Designing a minibinder against a Bacteroidota nucleotidyltransferase

This site poses a problem of mixed chemistry. A target helix displays aromatic and aliphatic side chains among glutamines and lysines, with acidic groups on a nearby loop and strand. A binder must cover the greasy surface while accommodating the charges around it. All structures and binding outcomes here come from computer prediction, not measurement.

The target sequence is MDQKSALEIGRKFLILLLQHEYPVKQMYLYGSYARGNHHKDSDIDLAIILNELPDPFQTQVNLLKLTWKFDTRVEPHPFDEKDFASTNPVIKEILRTGIEISA

The starting binder, of 83 residues, is MSFKERFLLGKEFLRDFVENNFLKDLPDEEKRDRFRELLRDLIEGAVEQLEKRGEDDPEKLKRMLRKILRALEKFYRRFKKSQ

Helices 2 and 3 of the binder face the target. Every swap is in the binder, and each variant is built from and compared with the template, the best design so far.

1. Problem: What does R70F/K74M do on helix 3? Solution: Predicted affinity holds about level. Binder R70 forms salt bridges with target D43 and E75, whereas phenylalanine only grazes E75. Methionine trades K74's hydrogen bond to target Q60 for simple contact. These polar links appear dispensable while the rest is intact. The template stays.

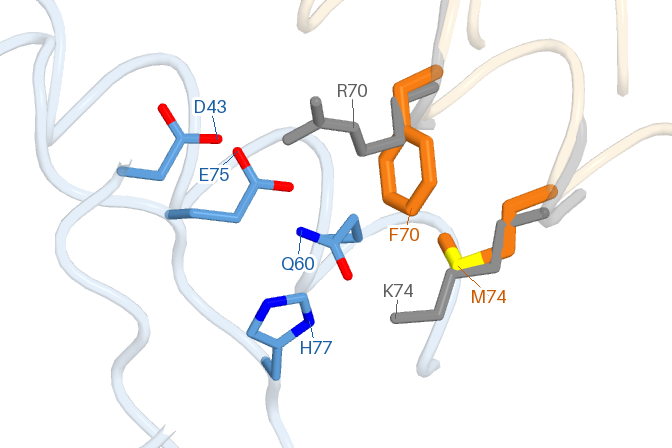
R70F/K74M near target D43, Q60 and E75, with old side chains gray, new ones orange and target residues blue. Each close-up shows one of several predicted models, with close polar atoms joined by dashes; the text goes by what most predictions agree on, which may be fewer bonds.

2. Problem: How does D41N/L42F/K74L fare? Solution: The predicted loss is large, and the variant has no reliable placement. In the template, binder D41 on helix 2 engages target Q58, V61 and K65, while L42 nestles against target V61, L64 and W68. A rigid phenylalanine may crowd that spot, but the other swaps could contribute. The template is kept.

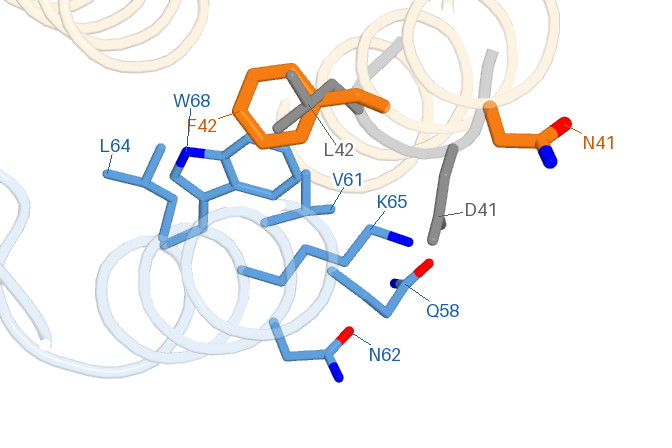
L42F and D41N beside target Q58, V61, L64, K65 and W68.

3. Problem: What follows from L38M/L42K on helix 2? Solution: Predicted affinity falls steeply, leaving the binder's position uncertain. The original leucines together cover target F57, V61, L64 and W68. Lysine would bring a charge onto this greasy surface, a plausible cost, though its effect cannot be separated from methionine's. Neither swap is retained.

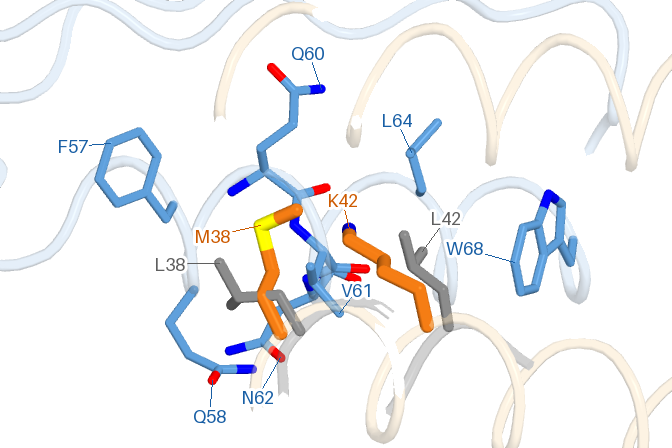
L42K/L38M laid onto the template's pose, near target F57, V61, L64 and W68.

4. Problem: What happens with L38V/F75K? Solution: A large predicted loss results, with no trustworthy docking. Binder L38 and F75 converge from different helices on target F57 and V61, and F75 also meets target Q60. Valine is shorter and lysine is charged, so together they probably undo this hydrophobic cluster. The template stands.

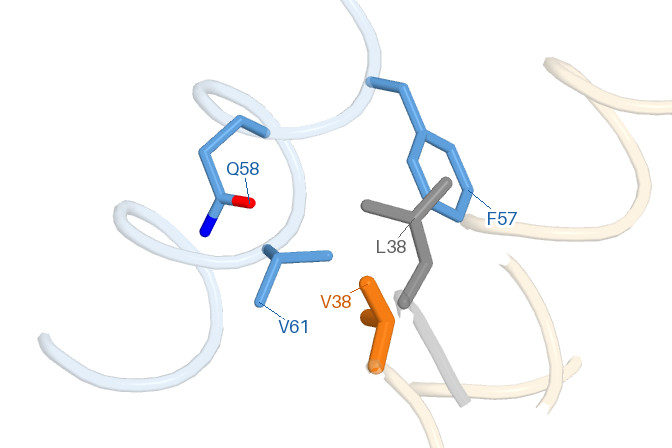
L38V with target F57, Q58 and V61.

5. Problem: How does helix 3 respond to K60F/R63K/F79R? Solution: Predicted affinity drops sharply. Binder F60 still touches target T72, and R79 still lies against target F57. Lysine, however, loses R63's hydrogen bond to T72 and only brushes target T72 and R73. Binder K67 and F75 also shed contacts, although R34 gains a hydrogen bond to target Q58. The helix may sit less snugly, and the variant is dropped.

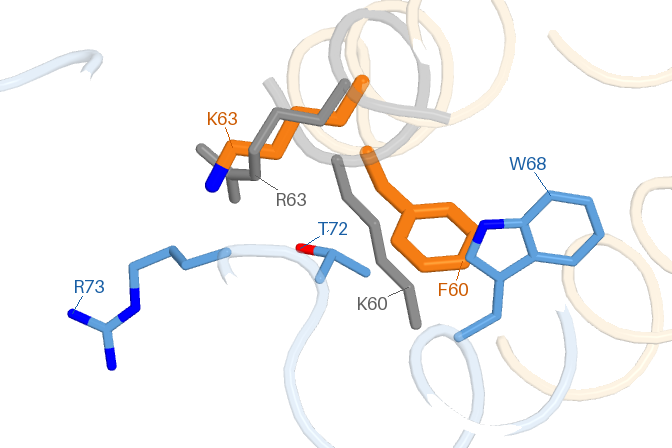
R63K and K60F near target W68, T72 and R73.

6. Problem: What is the effect of L38F/K67R? Solution: The variant shows a large predicted loss. Binder F38 meets target F57 and V61, as leucine does. On helix 3, arginine keeps K67's salt bridges to target D43 and E75 and its hydrogen bond to the T72 backbone, but loses those to the R73 and V74 backbone. These modest changes do not clearly explain so big a fall. The template is unchanged.

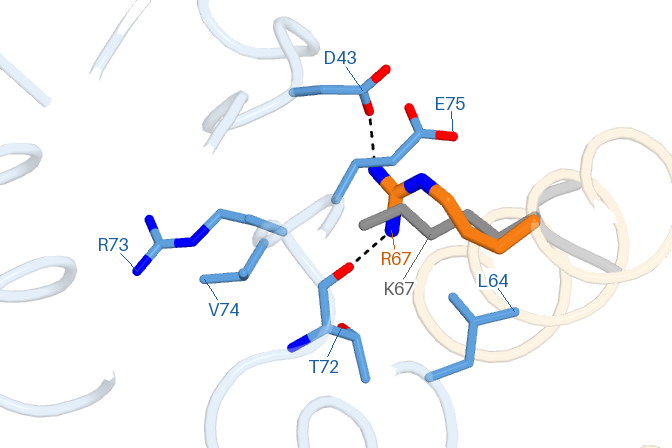
K67R among target D43, T72, R73, V74 and E75.

7. Problem: Where does R34Q/A46I/K67R lead? Solution: Predicted affinity falls far, and no dependable complex emerges. On helix 2, glutamine cannot reproduce binder R34's salt bridge with target D55, and isoleucine adds bulk where A46 lies against target W68. K67R has now appeared twice in losses, but never alone, so the cause stays open. The variant is discarded.

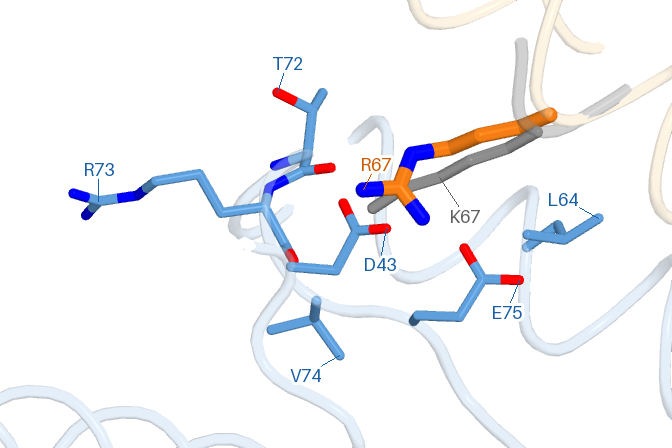
K67R laid onto the template's pose, near target D43, T72, R73 and E75.

8. Problem: What comes of K67L/R70L? Solution: The predicted loss is large. Binder L67 rests against target L64 and E75, and L70 scarcely reaches E75. Both positions give up their salt bridges to target D43 and E75, and K67's backbone hydrogen bonds vanish. Since variant 1 tolerates losing R70, the trouble may be removing both positive charges together, or leucine itself beside these acids. The template remains.

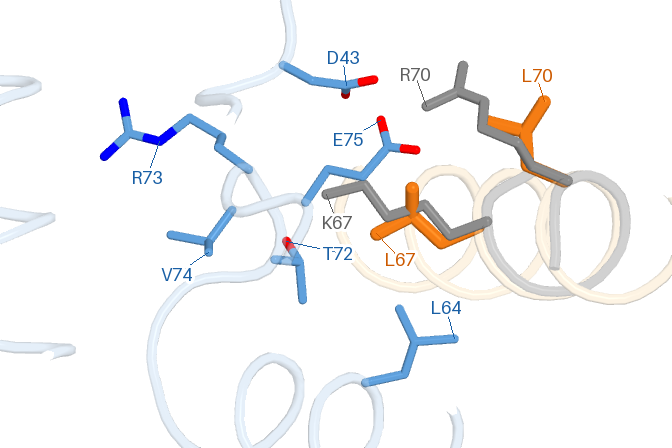
K67L/R70L facing target D43, L64 and E75.

9. Problem: How does Q49E/F75Y compare? Solution: Predicted affinity is much lower. On helix 2, glutamate keeps Q49's contacts with target W68 and K69. Tyrosine retains target F57 but loses F75's contacts with Q60 and V61. Its hydroxyl may fit this largely nonpolar spot poorly, though the new charge at binder position 49 could also matter. Both swaps are set aside.

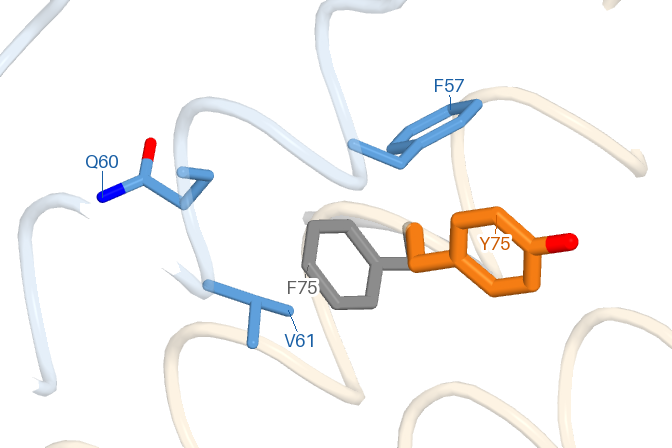
F75Y beside target F57, Q60 and V61.

10. Problem: What does D41Q/K60D/K74S change? Solution: It brings a predicted gain. Binder Q41 keeps the hydrogen bond to target Q58 and the contact with V61, without the salt bridge to K65. Binder D60 adds a hydrogen bond to target T72, while S74 lets go of target Q60. Elsewhere, binder R34 hydrogen-bonds to target Q58, and loop residue R53 to the target W68 backbone. These new bonds may outweigh the lost ones, but no single swap can be credited. This variant becomes the template.

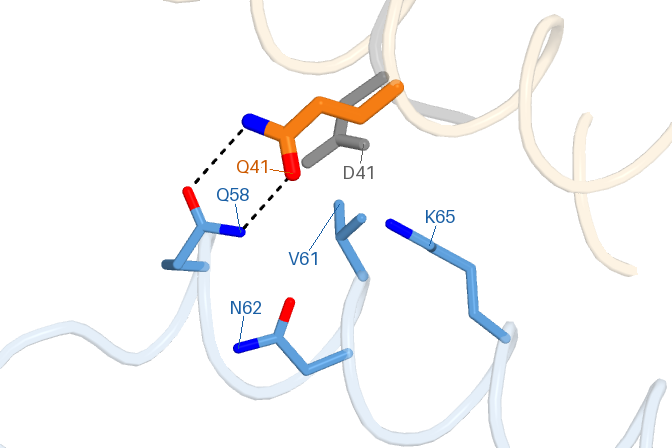
D41Q with target Q58, V61 and K65.

11. Problem: What results from G45Y/R70K? Solution: Predicted affinity falls heavily. Binder G45 on helix 2 hardly touches the target, while tyrosine spreads over target K65, W68 and K69. Yet binder Q49 loses target W68, K70 keeps target D43 but not E75, and binder K67 loses its salt bridge to D43. The ring may be displacing its neighbours. The template is kept.

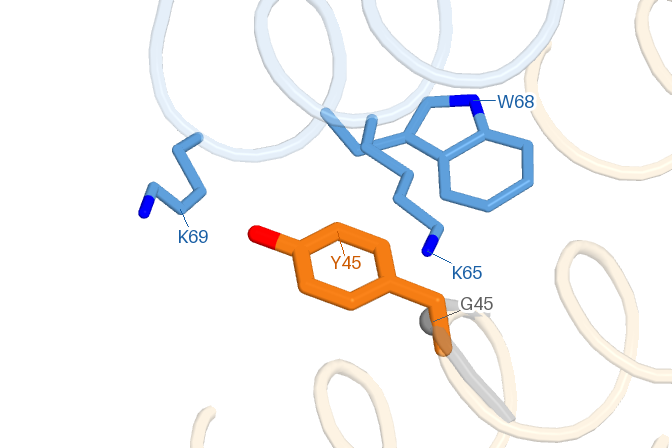
G45Y against target K65, W68 and K69.

12. Problem: What does R40E/K67S do? Solution: Predicted affinity rises. Binder position 40, on helix 2, has no lasting target contact before or after. Serine gives up K67's salt bridges to target D43 and E75 and instead hydrogen-bonds to target W68. Unlike in variant 8, binder R70 remains to pair with the acids. A small polar group may suit the edge of the tryptophan, though R40E could help indirectly. Both swaps join the template.

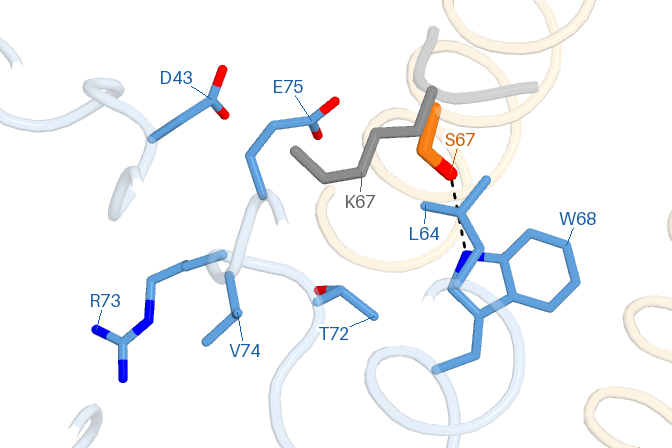
K67S near target D43, L64, W68 and E75.

13. Problem: How does R70K/A71I/R78V perform on helix 3? Solution: Predicted affinity is essentially unchanged. Binder K70 preserves the salt bridges to target D43 and E75, and V78 keeps R78's contact with target F57. Isoleucine reaches target Q60, V61 and L64, where alanine only skims L64. The added contact brings no net benefit in this combination, so the template stays.

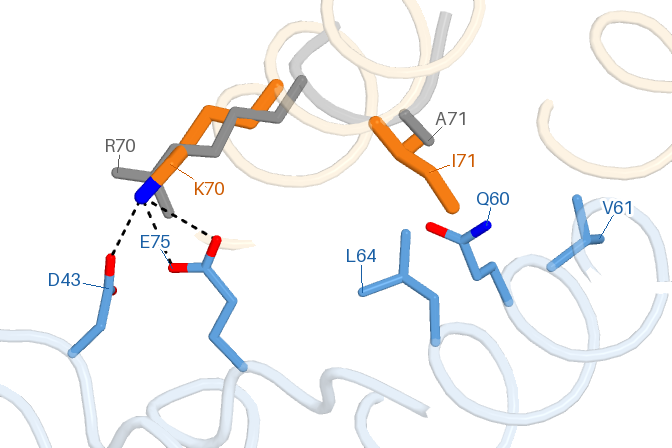
R70K and A71I with target D43, Q60, V61, L64 and E75.

14. Problem: What follows from R53Y/F75R? Solution: There is a large predicted loss. Tyrosine drops binder R53's hydrogen bond to the target W68 backbone, although binder Q49 picks one up. Arginine at binder position 75 touches target F57 but leaves Q60 and V61. With the lysine and tyrosine variants, this suggests the position prefers a wholly nonpolar side chain. Neither swap is kept.

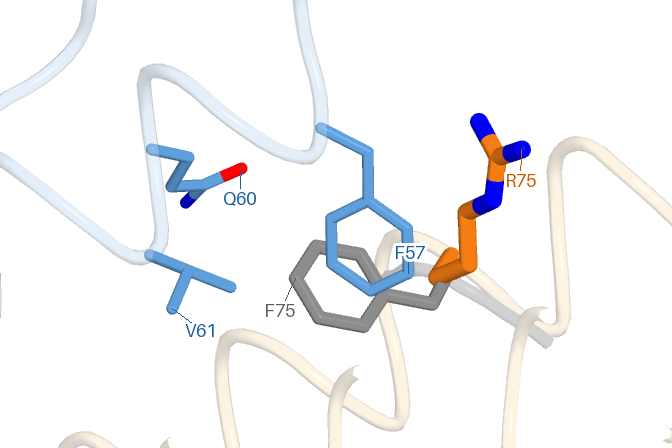
F75R near target F57, Q60 and V61.

15. Problem: What is the outcome of Q41E/M64F? Solution: Predicted affinity falls. Binder E41 keeps target Q58 and V61 and restores the salt bridge to K65. On helix 3, phenylalanine keeps M64's contact with target W68 and adds T72, while binder Q49 loses target K69. The contacts do not readily explain the decline, though a stiff ring may fit less well than flexible methionine. The template stands.

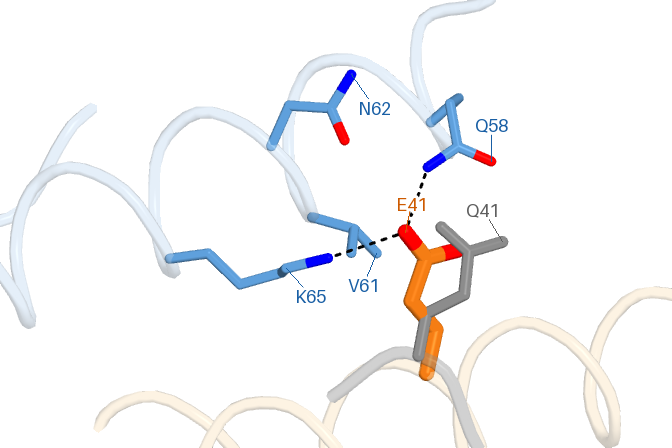
Q41E beside target Q58, V61 and K65.

16. Problem: What happens with G45Y/M64F? Solution: The predicted loss is large. Both new rings press against target W68, with binder Y45 also covering target K65 and K69, and F64 reaching T72. Binder Q49 loses target W68 and K69, and binder S67 exchanges its hydrogen bond to W68 for simple contact. Crowding around the tryptophan is a likely reason. The variant is dropped.

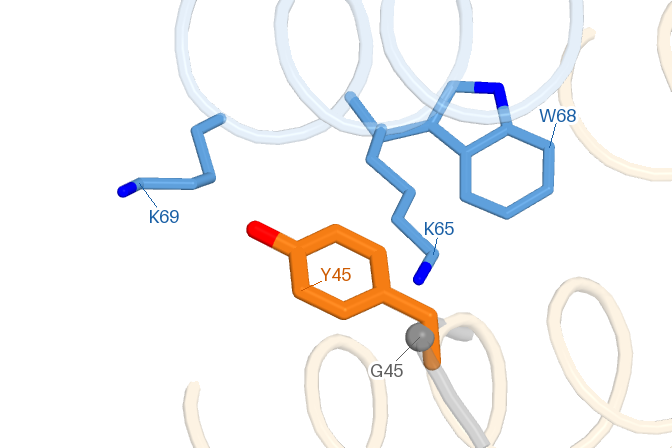
G45Y with target K65, W68 and K69.

17. Problem: How does Q41E/G45Y/A71I fare? Solution: Predicted affinity drops a long way. Binder E41 pairs with target K65, Y45 hydrogen-bonds to that residue's backbone, and I71 meets target Q60, V61 and L64. However, binder L42 and Q49 both lose target W68. Every G45Y variant shows a large predicted loss and separates Q49 from W68, which implicates the tyrosine without isolating it. The template is unchanged.

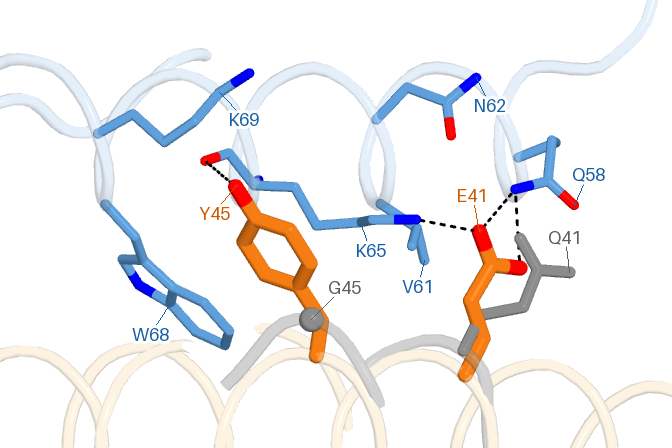
Q41E and G45Y near target Q58, V61, K65, W68 and K69.

The best design overall is variant 12, carrying R40E/D41Q/K60D/K67S/K74S. It shows a large predicted gain over the start, and its interface is modelled with confidence.

Its sequence is MSFKERFLLGKEFLRDFVENNFLKDLPDEEKRDRFRELLEQLIEGAVEQLEKRGEDDPEDLKRMLRSILRALESFYRRFKKSQ

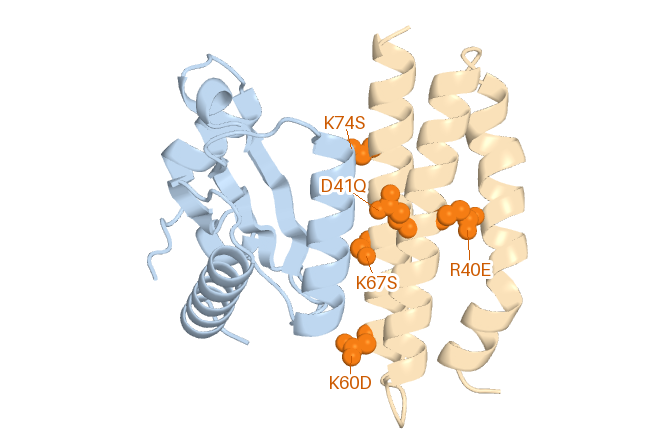
The whole final complex, with the target pale blue, the binder pale orange and side chains that differ from the start as orange spheres.

What does this target want? The predictions favor nonpolar cover for target F57 and V61, supplied by leucines at binder positions 38 and 42 and phenylalanines at 75 and 79. Around target W68, they favor binder L42, A46, Q49, M64 and I68, with glycine at 45 and the small hydrogen-bonding S67.

At the rim, the favored design pairs binder Q41 with target Q58, D60 with T72, R34 with D55 and R53 with the W68 backbone, while binder R63 lies along target T72 and R73. Binder position 70, arginine or lysine, offers a positive charge to target D43 and E75. One possible strain remains, with binder E59 close to the like-charged target D41.

Because the swaps come in groups, the cautions are inferences. The predictions disfavor charged or polar groups in the hydrophobic cluster, extra aromatic bulk beside target W68, and leucines at both binder positions 67 and 70. Added contacts or salt bridges do not by themselves ensure higher predicted affinity.